Engineer: The target is a chemotaxis phosphatase CheX-like domain-containing protein from Thermodesulfobacteriota.

Target sequence: MSTVLEALVSSVNEVIKTYTGLEPKPGKAFVRTEPTALGDVSAVNGLAGSGFTGMLTVTFSQECLFKILAVLFGNEPESLNDEVCDAAGELANQICGAFRRRFEEQGISLQAAVPVIVTGKGHSITPLCASQRMAVPFEIDGTKLVVELCLDKKNKT

Starting antibody Fv, with heavy (HC) and light (LC) chains each numbered sequentially: VH: QVQLVQSGAEVKKPGASVKVSCKASGYTFLEYAIHWVRQAPGQGLEWMGRIVIFLNLTKYAPRLQDRVTMTRDTSTSTVYMELSSLRSEDTAVYYCARNHFPIPELFYWGQGTTVTVSS VL: DVVMTQSPLSLPVTLGQPASISCKSSQSLLGSNGKQYLNWFQQRPGQSPRRLIYEASKRASGVPDRFSGSGSGTDFTLKISRVEAEDVGVYYCMQNRKLPWTFGQGTRLEIK

The two are predicted to dock like this:
Amino acid sequence: MSTVLEALVSSVNEVIKTYTGLEPKPGKAFVRTEPTALGDVSAVNGLAGSGFTGMLTVTFSQECLFKILAVLFGNEPESLNDEVCDAAGELANQICGAFRRRFEEQGISLQAAVPVIVTGKGHSITPLCASQRMAVPFEIDGTKLVVELCLDKKNKT
Amino acid sequence: QVQLVQSGAEVKKPGASVKVSCKASGYTFLEYAIHWVRQAPGQGLEWMGRIVIFLNLTKYAPRLQDRVTMTRDTSTSTVYMELSSLRSEDTAVYYCARNHFPIPELFYWGQGTTVTVSS
Amino acid sequence: DVVMTQSPLSLPVTLGQPASISCKSSQSLLGSNGKQYLNWFQQRPGQSPRRLIYEASKRASGVPDRFSGSGSGTDFTLKISRVEAEDVGVYYCMQNRKLPWTFGQGTRLEIK
């Protein structure tokens, strides 16, 4: 739990702080009990490898995503258009990559699928995981994003 | 010291393509976007587009979208701008420029690359 | 596209005297974050442009304090309190509120 949580926090910090200068403040991790996403845009990366399967999800509030992208684009986004959604997917892909690198250092090789983007207020994501879904919330200037992870160890005969 | 060094002047015929390079040094290449701006003789400045380096995401000015491509090579810290189907009105000095977060006042420009399109 | 209109387009100035350049945008450049997305650039003869002012009124690093920017919304001004010989060149305003980024036509500053 703590090593996985440290990897999630470090991965978000690596991508967001390093590339934008924005300071995400991690909150207390919790177990998800509801499928309703905690934001407006979710990027979902399926994970597999070393006997594990799972899912890493980055969910942004629109306000948080726009703050991040204003820095990266040099202008404020005005809507959740295709460019903004693609950027959210690429940010999530970078976070997932940083996370996977930290697992590789522990001898666990994970492959990630191309992220799927889900939008809409109140959208839901139900991962097909037996394991608990862990979530870490982050704040940037009063706006939020949440990173969620579940990983199952596969049993084969 | 931040530097953006561009490739040398080019003379092209109408219908050809040109690929201008912009090599970055003195900073961490992945942390910034590179923009391209051109200036026709006796005219003002025109924004052509930009590439957000670490995301490898491009956006082009609508008037040029069908003819311009921007790419990066992270191993050489170099951005490329390719303009196809050249016309005489594409004759210009082409600049790459870097924005800078969180201190946008450090917006740096390359030295410019003159592209001349003539028959 | 956001249209940027500068005036004057030609500005002959006596050395040591003040100069003022106006820039008007077809749309407000005020962002939802309270920033004014207006920039001023200087292009000396034979050189690349350099940024003088960002966010309408903030001087870029290394820019002399004789340069100042003001304005909000759609109306902006660049002032040079005492023109020096090195100030000869073309001055451009630019908006970065909306894509595509657009520049004013330029103001050519010359010493009389």
């Amino acid at each position: 739990m703590s090593t996985v949580l440290e990897a999630l926090v470090s991965s978000v910090n690596e991508v967001i702080k390093t590339y934008t200068g924005l300071e995400p403040k991690p909150g207390k991790a919790f177990v998800r009990t509801e499928p309703t996403a905690l934001g407006d845009v979710s990027a979902v990366n399926g994970l597999a490898g070393s006997g594990f399967t799972g899912m890493l999800t980055v969910t942004f509030s629109q306000e948080c995503l726009f703050k991040i992208l204003a820095v990266l684009f040099g202008n404020e986004p005005e809507s959740l258009n295709d460019e903004v959604c693609d950027a959210a997917g690429e940010l999530a892909n970078q976070i997932c990559g940083a996370f996977r690198r930290r697992f590789e250092e522990q001898g666990i090789s994970l492959q990630a699928a191309v992220p799927v983007i889900v939008t809409g207020k109140g959208h839901s994501i139900t991962p097909l995981c037996a394991s608990q879904r862990m979530a870490v919330p982050f704040e940037i200037d009063g706006t939020k994003l949440v990173v969620e992870l579940c990983l199952d160890k596969k049993n084969k005969t | 010291q931040v530097q953006l060094v561009q490739s040398g002047a080019e003379v092209k015929k109408p219908g050809a393509s040109v690929k201008v390079s912009c090599k970055a040094s003195g900073y961490t290449f992945l942390e910034y976007a590179i923009h391209w701006v051109r200036q026709a003789p006796g005219q003002g400045l025109e924004w052509m587009g930009r590439i957000v380096i670490f995301l490898n995401l491009t956006k082009y000015a609508p008037r040029l979208q069908d003819r311009v491509t921007m790419t990066r090579d992270t191993s050489t810290s170099t951005v490329y701008m390719e303009l196809s189907s050249l016309r005489s009105e594409d004759t210009a000095v082409y600049y790459c420029a870097r924005n800078h977060f969180p201190i946008p006042e450090l917006f740096y420009w390359g030295q410019g690359t003159t592209v001349t399109v003539s028959s | 596209d956001v249209v940027m209109t500068q005036s004057p387009l030609s500005l002959p100035v006596t050395l040591g005297q003040p100069a003022s350049i106006s820039c008007k945008s077809s749309q407000s450049l005020l962002g939802s974050n309270g920033k004014q997305y207006l920039n001023w650039f200087q292009q000396r003869p034979g050189q690349s442009p350099r940024r003088l002012i960002y966010e309408a009124s903030k001087r870029a690093s290394g820019v002399p304090d004789r340069f100042s920017g003001s304005g909000s919304g759609t109306d902006f001004t660049l002032k040079i309190s005492r023109v020096e010989a090195e100030d000869v060149g073309v001055y451009y305003c630019m908006q970065n509120r909306k894509l595509p980024w657009t520049f004013g036509q330029g103001t050519r500053l010359e010493i009389k």

All structures and binding outcomes here are computed predictions rather than measurements.

The first design is HC His35→Tyr/Lys59→His. His35 only grazes target Phe73, and Lys59 only grazes target Glu83. Is this variant predicted to be a stronger binder?

Analyst: No, a far weaker one. It cannot be placed reliably on the target, so there are no contacts to explain the loss, and neither change can be blamed alone. The starting design remains the running best.

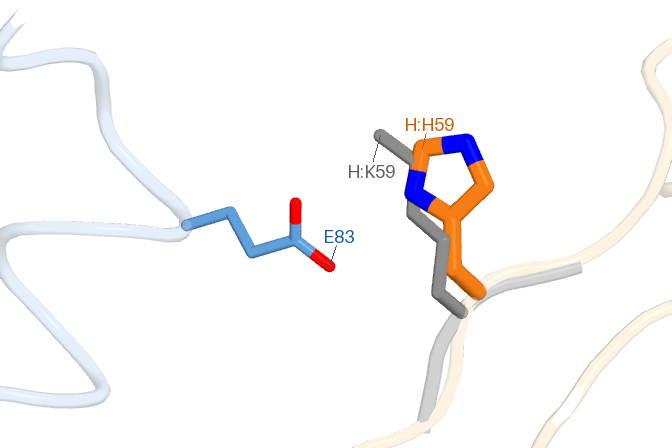
HC Lys59→His near target Glu83, with the old side chain in gray, the new one in orange and the target in blue. Only one of the repeated predictions is pictured each time, with dashes for its possible hydrogen bonds; a bond that most other predictions lack is treated as absent in the text.

Engineer: LC Tyr37 rests against target Glu76. In the model, does Tyr37→Trp tighten or loosen the complex?

Analyst: It tightens the modelled complex and becomes the running best. Trp37 reaches target Ala70 and Asn75 as well as Glu76. Hydrogen bonds also appear from LC Arg97 and Trp101 to the target backbone at Glu76 and Gly74, respectively. The larger ring probably covers this target loop better and helps seat its neighbors.

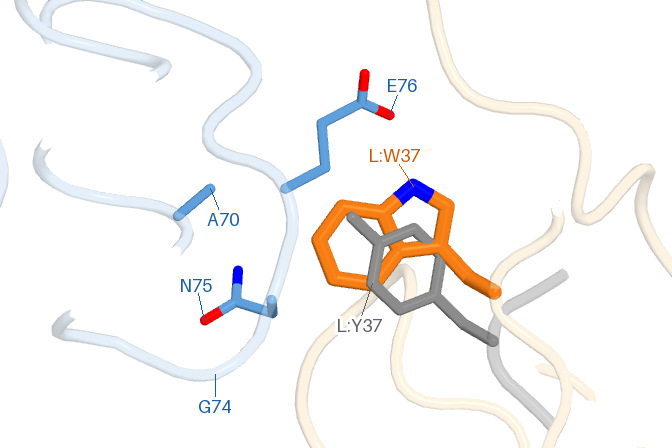
LC Tyr37→Trp with target Ala70, Gly74, Asn75 and Glu76.

Engineer: LC Ser32 hydrogen-bonds to target Glu76 through both backbone and side chain. What happens to predicted affinity with Ser32→Lys?

Analyst: Predicted affinity holds steady, so serine stays. Lysine keeps only the backbone bond, which suggests that the hydroxyl is dispensable or that a positive charge near the glutamate makes up for it.

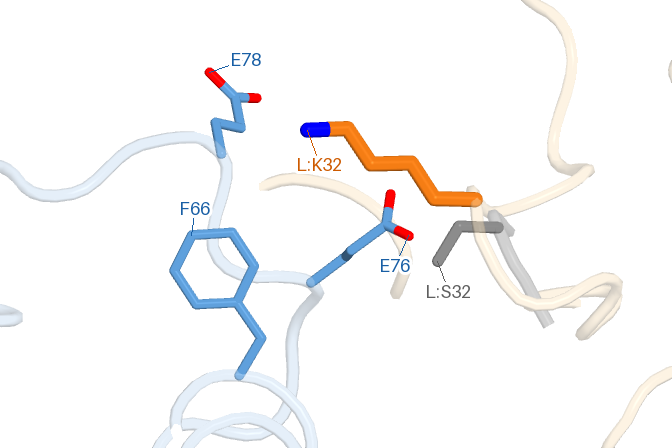
LC Ser32→Lys with target Phe66, Glu76 and Glu78.

Engineer: HC Phe54 sits among target Tyr19, Leu72, Leu91 and Gln94, while HC Leu55 lies against target Ala87 and Glu90. Is Phe54→Ile/Leu55→Ser expected to bind more strongly?

Analyst: No, it is predicted to bind far more weakly and is dropped. The antibody shifts on the target, Ile54 retains only Tyr19, and Ser55 has no lasting contact. Shrinking two adjacent hydrophobic side chains likely leaves this patch poorly filled, though their effects cannot be separated.

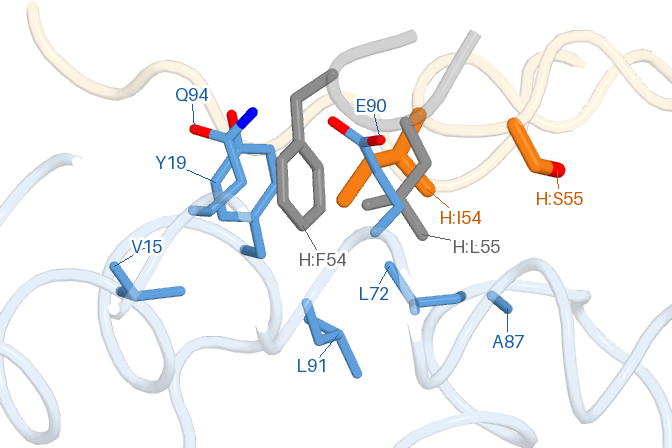
HC Phe54→Ile/Leu55→Ser with target Tyr19, Leu72, Ala87, Glu90, Leu91 and Gln94.

Engineer: In the running best, LC Asn96 just brushes target Gly74, Asn75 and Glu76. Does Asn96→Thr tighten or loosen the modelled complex?

Analyst: It loosens the modelled complex greatly, so asparagine stays. No dependable binding geometry emerges, and the light contacts of Asn96 do not explain so large a loss. Threonine branches close to the backbone and may fit this spot poorly.

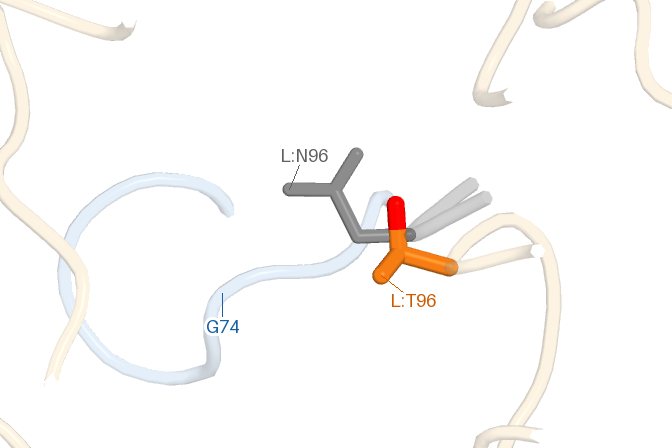
LC Asn96→Thr beside target Gly74.

Engineer: HC Arg50 lies against target Phe73 and forms a salt bridge with target Glu83. Describe the effect of Arg50→Asn on predicted affinity.

Analyst: Predicted affinity falls sharply, and arginine is kept. The variant has no convincing placement on the target. Asparagine is short and neutral, so it presumably can neither cover the aromatic ring nor replace the charge pairing.

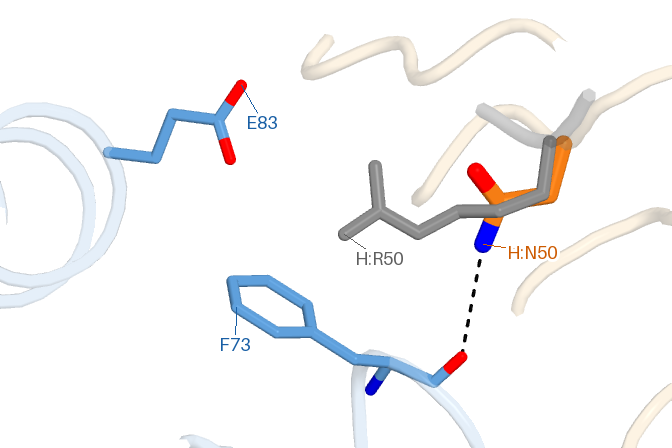
HC Arg50→Asn with target Phe73 and Glu83.

Engineer: Back to HC Leu55, which contacts target Ala87 and Glu90. Is Leu55→Tyr a stronger binder in the prediction?

Analyst: No, it is predicted to be much weaker, so leucine stays. Its position on the target is uncertain, leaving the reason a guess: a long, rigid ring may not fit against the helix where leucine does.

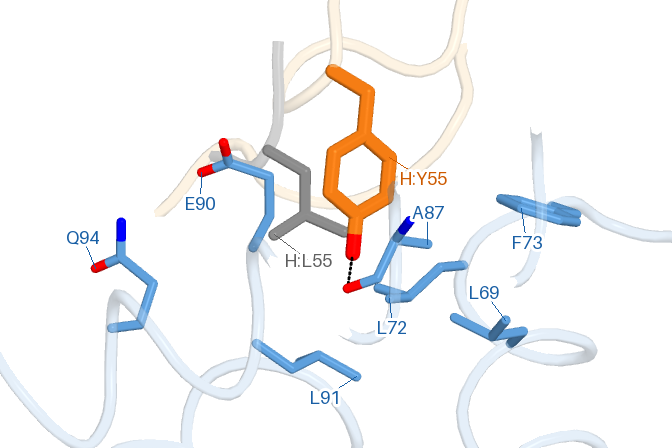
HC Leu55→Tyr with target residues including Ala87, Glu90, Leu91 and Gln94.

Engineer: HC Leu57 currently leans on target Phe73. Does Leu57→Trp make the computed complex tighter or looser?

Analyst: The computed complex is looser, and the running best stands. Trp57 keeps Phe73 and adds target Glu83, Asp86 and Ala87, but LC Trp37 loses its contact with target Asn75. Accommodating so much bulk may disturb the fit elsewhere.

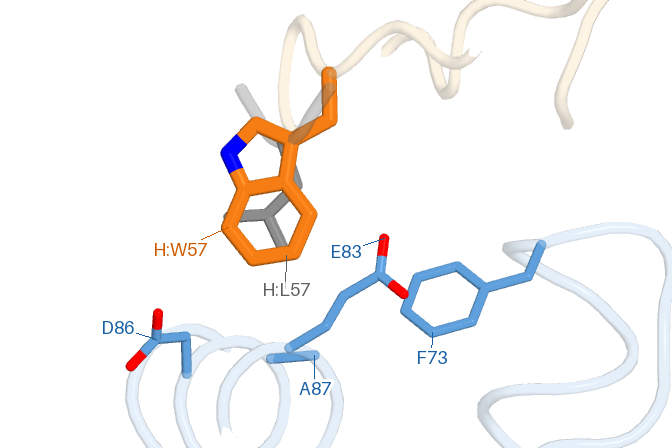
HC Leu57→Trp with target Phe73, Glu83, Asp86 and Ala87.

Engineer: LC Ser32 still has its backbone and side-chain hydrogen bonds to target Glu76. How does predicted affinity respond to Ser32→Gln?

Analyst: Predicted affinity stays about level, and serine is retained. Glutamine preserves the backbone bond and rests against Glu76 in place of the side-chain bond. Together with the lysine result, this suggests that the backbone matters more here than the side chain.

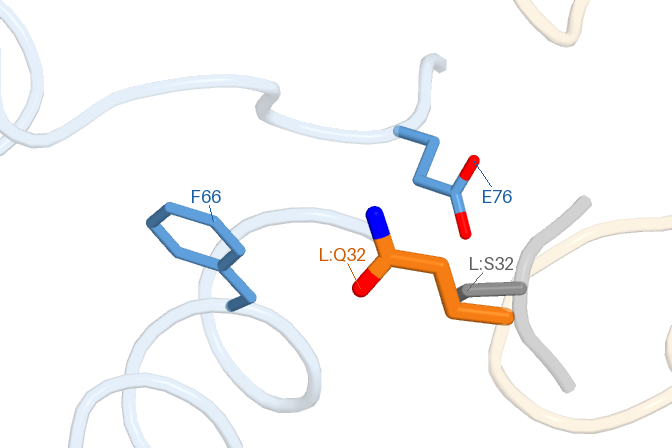
LC Ser32→Gln with target Phe66 and Glu76.

Engineer: Next door, LC Gly31 hardly reaches target Glu76. Is the Gly31→Tyr variant predicted to bind more strongly?

Analyst: No, predicted binding is weaker, so glycine stays. Tyr31 does lie against Glu76, but LC Ser32 loses its hydrogen bonds to that residue, and LC Lys98 loses its salt bridge to target Glu78. The ring probably pushes these polar partners out of alignment.

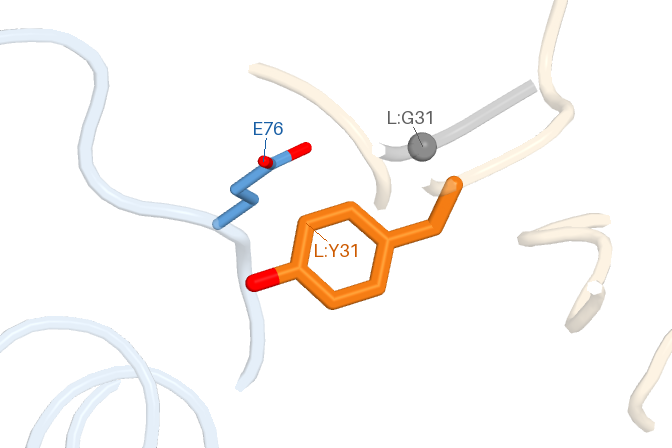
LC Gly31→Tyr beside target Glu76.

Engineer: HC Pro102, in CDR-H3, makes only glancing contact with target Val71. In the model, does Pro102→Gln tighten or loosen the complex?

Analyst: It tightens the modelled complex, giving a new running best. Gln102 skims target Thr20 and Gly21 as well as Val71, contacts too faint to explain the gain. A longer polar side chain, or a backbone freed from the proline ring, may suit this edge of the site.

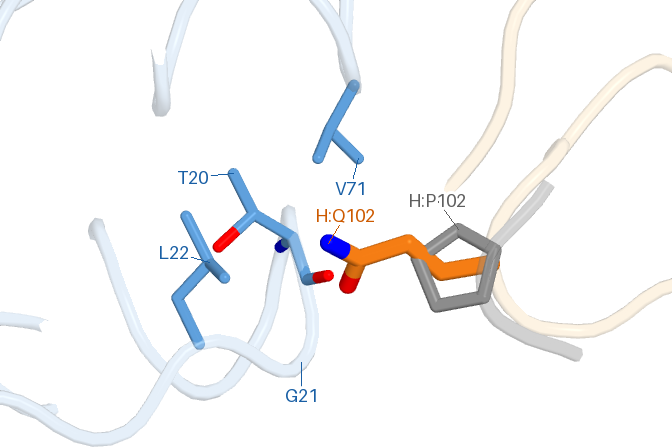
HC Pro102→Gln with target Thr20, Gly21, Leu22 and Val71.

Engineer: HC His35 still only grazes target Phe73. Describe what His35→Val does to predicted affinity.

Analyst: Predicted affinity is essentially unchanged, and histidine stays. Val35 has no consistent target contact. HC Leu30 comes away from target Tyr19, and LC Arg97 loses its backbone bond to target Glu76, with no evident cost. Histidine seems inessential, though that does not show whether the larger tyrosine would fit.

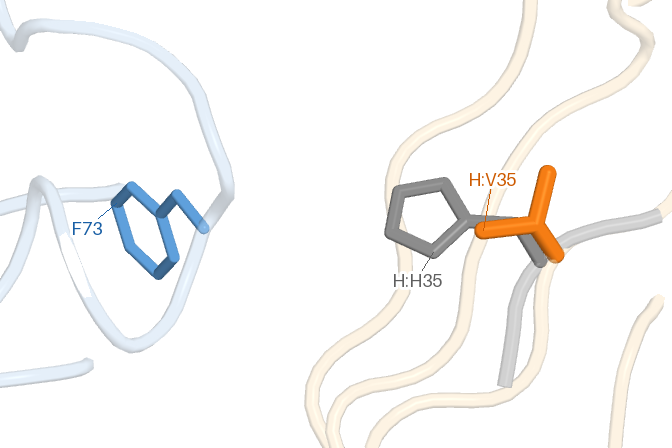
HC His35→Val near target Phe73.

Engineer: LC Leu99 sits against target Asn75. Is Leu99→Thr expected to be a stronger binder?

Analyst: Yes, it is predicted to be stronger, and it becomes the running best. Thr99 scarcely meets Asn75, but LC Trp101 now hydrogen-bonds to that residue, while the backbone bond between LC Arg97 and target Glu76 is lost. A smaller, polar side chain may give Asn75 room to find a better partner.

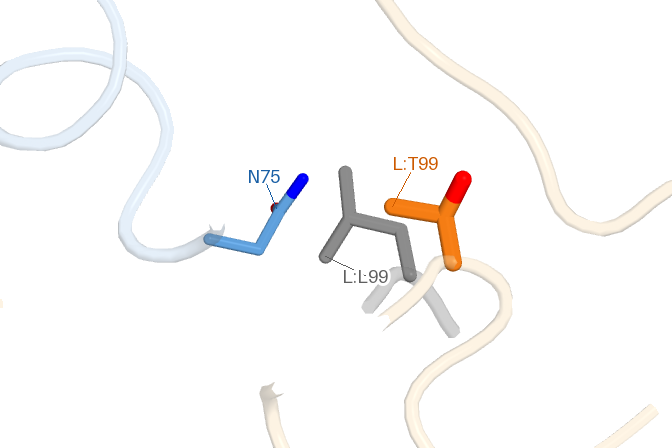
LC Leu99→Thr beside target Asn75.

Engineer: HC Val52 contacts target Leu72 and Phe73, and HC Thr58 is just within reach of target Glu83. Does Val52→Ile/Thr58→Ser tighten or loosen the predicted complex?

Analyst: The predicted complex tightens, and both changes join the running best. Ile52 keeps only Phe73, and Ser58 makes no persistent contact. HC Arg50 gains hydrogen bonds to target Asn75 and the Phe73 backbone, and HC Gln102 bonds to the backbone of target Thr18, although HC Phe101 leaves target Val71. The pair may help nearby residues settle, but neither change can be credited alone.

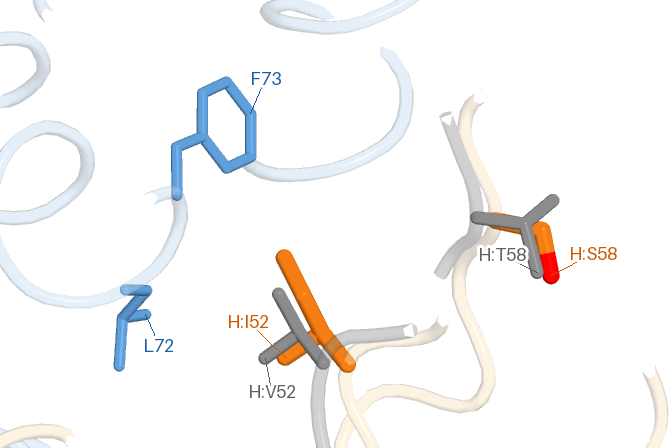
HC Val52→Ile/Thr58→Ser with target Leu72 and Phe73.

Engineer: HC Leu57 now rests on target Ala87. How does Leu57→Phe affect predicted affinity?

Analyst: Predicted affinity holds steady, so leucine remains. Phe57 touches target Phe73, Glu83, Asp86 and Ala87, while LC Arg97 trades its backbone bond with target Glu76 for packing. Tryptophan reaches the same residues in its earlier background and fares worse than leucine, so covering this partly acidic surface with a ring appears to offer little.

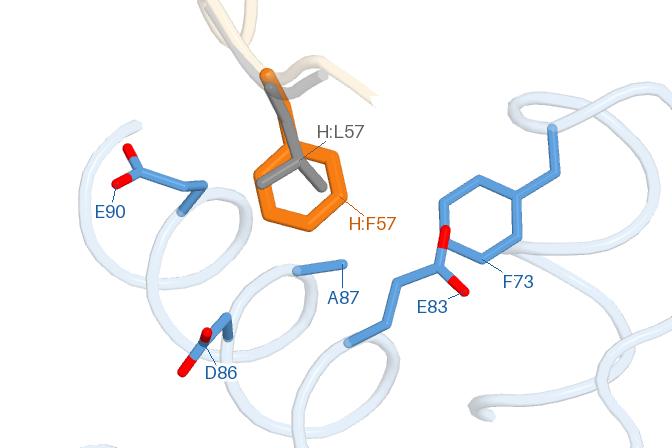
HC Leu57→Phe with target Phe73, Glu83, Asp86, Ala87 and Glu90.

Engineer: In the running best, LC Asn96 hydrogen-bonds to the backbone of target Gly74. Is Asn96→Val a stronger binder in the model?

Analyst: No, it is modelled as weaker, and asparagine is kept. Val96 merely brushes target Gly74 and Asn75. HC Arg50 loses its hydrogen bonds to target Phe73 and Asn75, and LC Arg97 its backbone bond to target Glu76. Valine and threonine both branch near the backbone and lack the amide, so asparagine's shape and hydrogen bonding probably both matter.

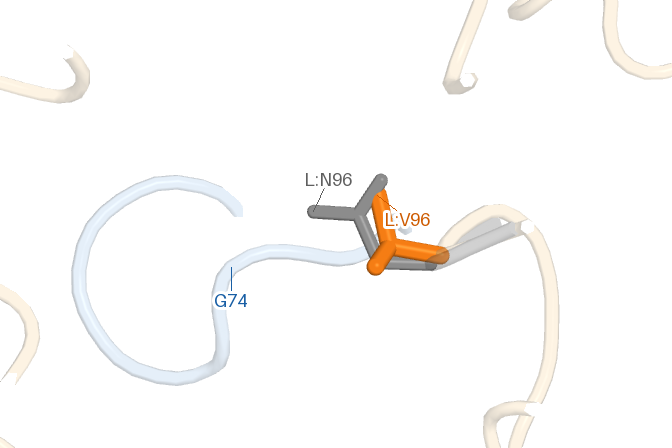
LC Asn96→Val beside target Gly74.

Engineer: Which design is best overall?

Analyst: The one carrying HC Val52→Ile/Thr58→Ser/Pro102→Gln and LC Tyr37→Trp/Leu99→Thr. It is predicted to bind far better than the start, with a confidently modelled interface.

Its sequence: VH: QVQLVQSGAEVKKPGASVKVSCKASGYTFLEYAIHWVRQAPGQGLEWMGRIIIFLNLSKYAPRLQDRVTMTRDTSTSTVYMELSSLRSEDTAVYYCARNHFQIPELFYWGQGTTVTVSS VL: DVVMTQSPLSLPVTLGQPASISCKSSQSLLGSNGKQWLNWFQQRPGQSPRRLIYEASKRASGVPDRFSGSGSGTDFTLKISRVEAEDVGVYYCMQNRKTPWTFGQGTRLEIK

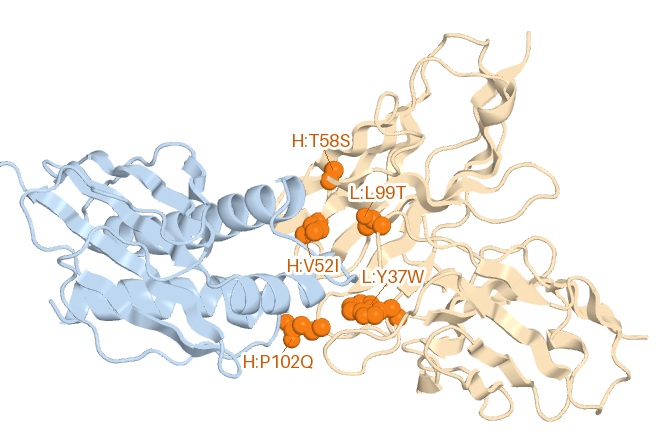
The whole final complex, with the target in pale blue, the antibody in pale orange and side chains that differ from the start as orange spheres.

Engineer: What does this target want from a binder?

Analyst: On the target's helices, the predictions favor well-fitted hydrophobic side chains: phenylalanine at HC 54 against Tyr19, Leu72 and Gln94, and leucine at HC 55 against Glu90 and Leu91. They also favor a long, positive arginine at HC 50 spanning target Phe73 and Glu83, isoleucine at HC 52 paired with serine at HC 58, and a polar glutamine at HC 102 near target Thr18.

Along the target loop from Gly74 to Glu78, they favor a broad tryptophan ring at LC 37, asparagine's amide at LC 96 and a small, polar threonine at LC 99. LC Arg97 and Lys98 pair with the loop's glutamates, though no design varies them. LC 32 tolerates lysine or glutamine, and HC 35 tolerates valine.

The predictions argue against tyrosine at LC 31 or HC 55, tryptophan at HC 57, threonine or valine at LC 96, a short neutral residue at HC 50, shrinking HC 54 and 55 together, and the HC His35→Tyr/Lys59→His pair. Added bulk is favored only where it leaves the surrounding interactions intact.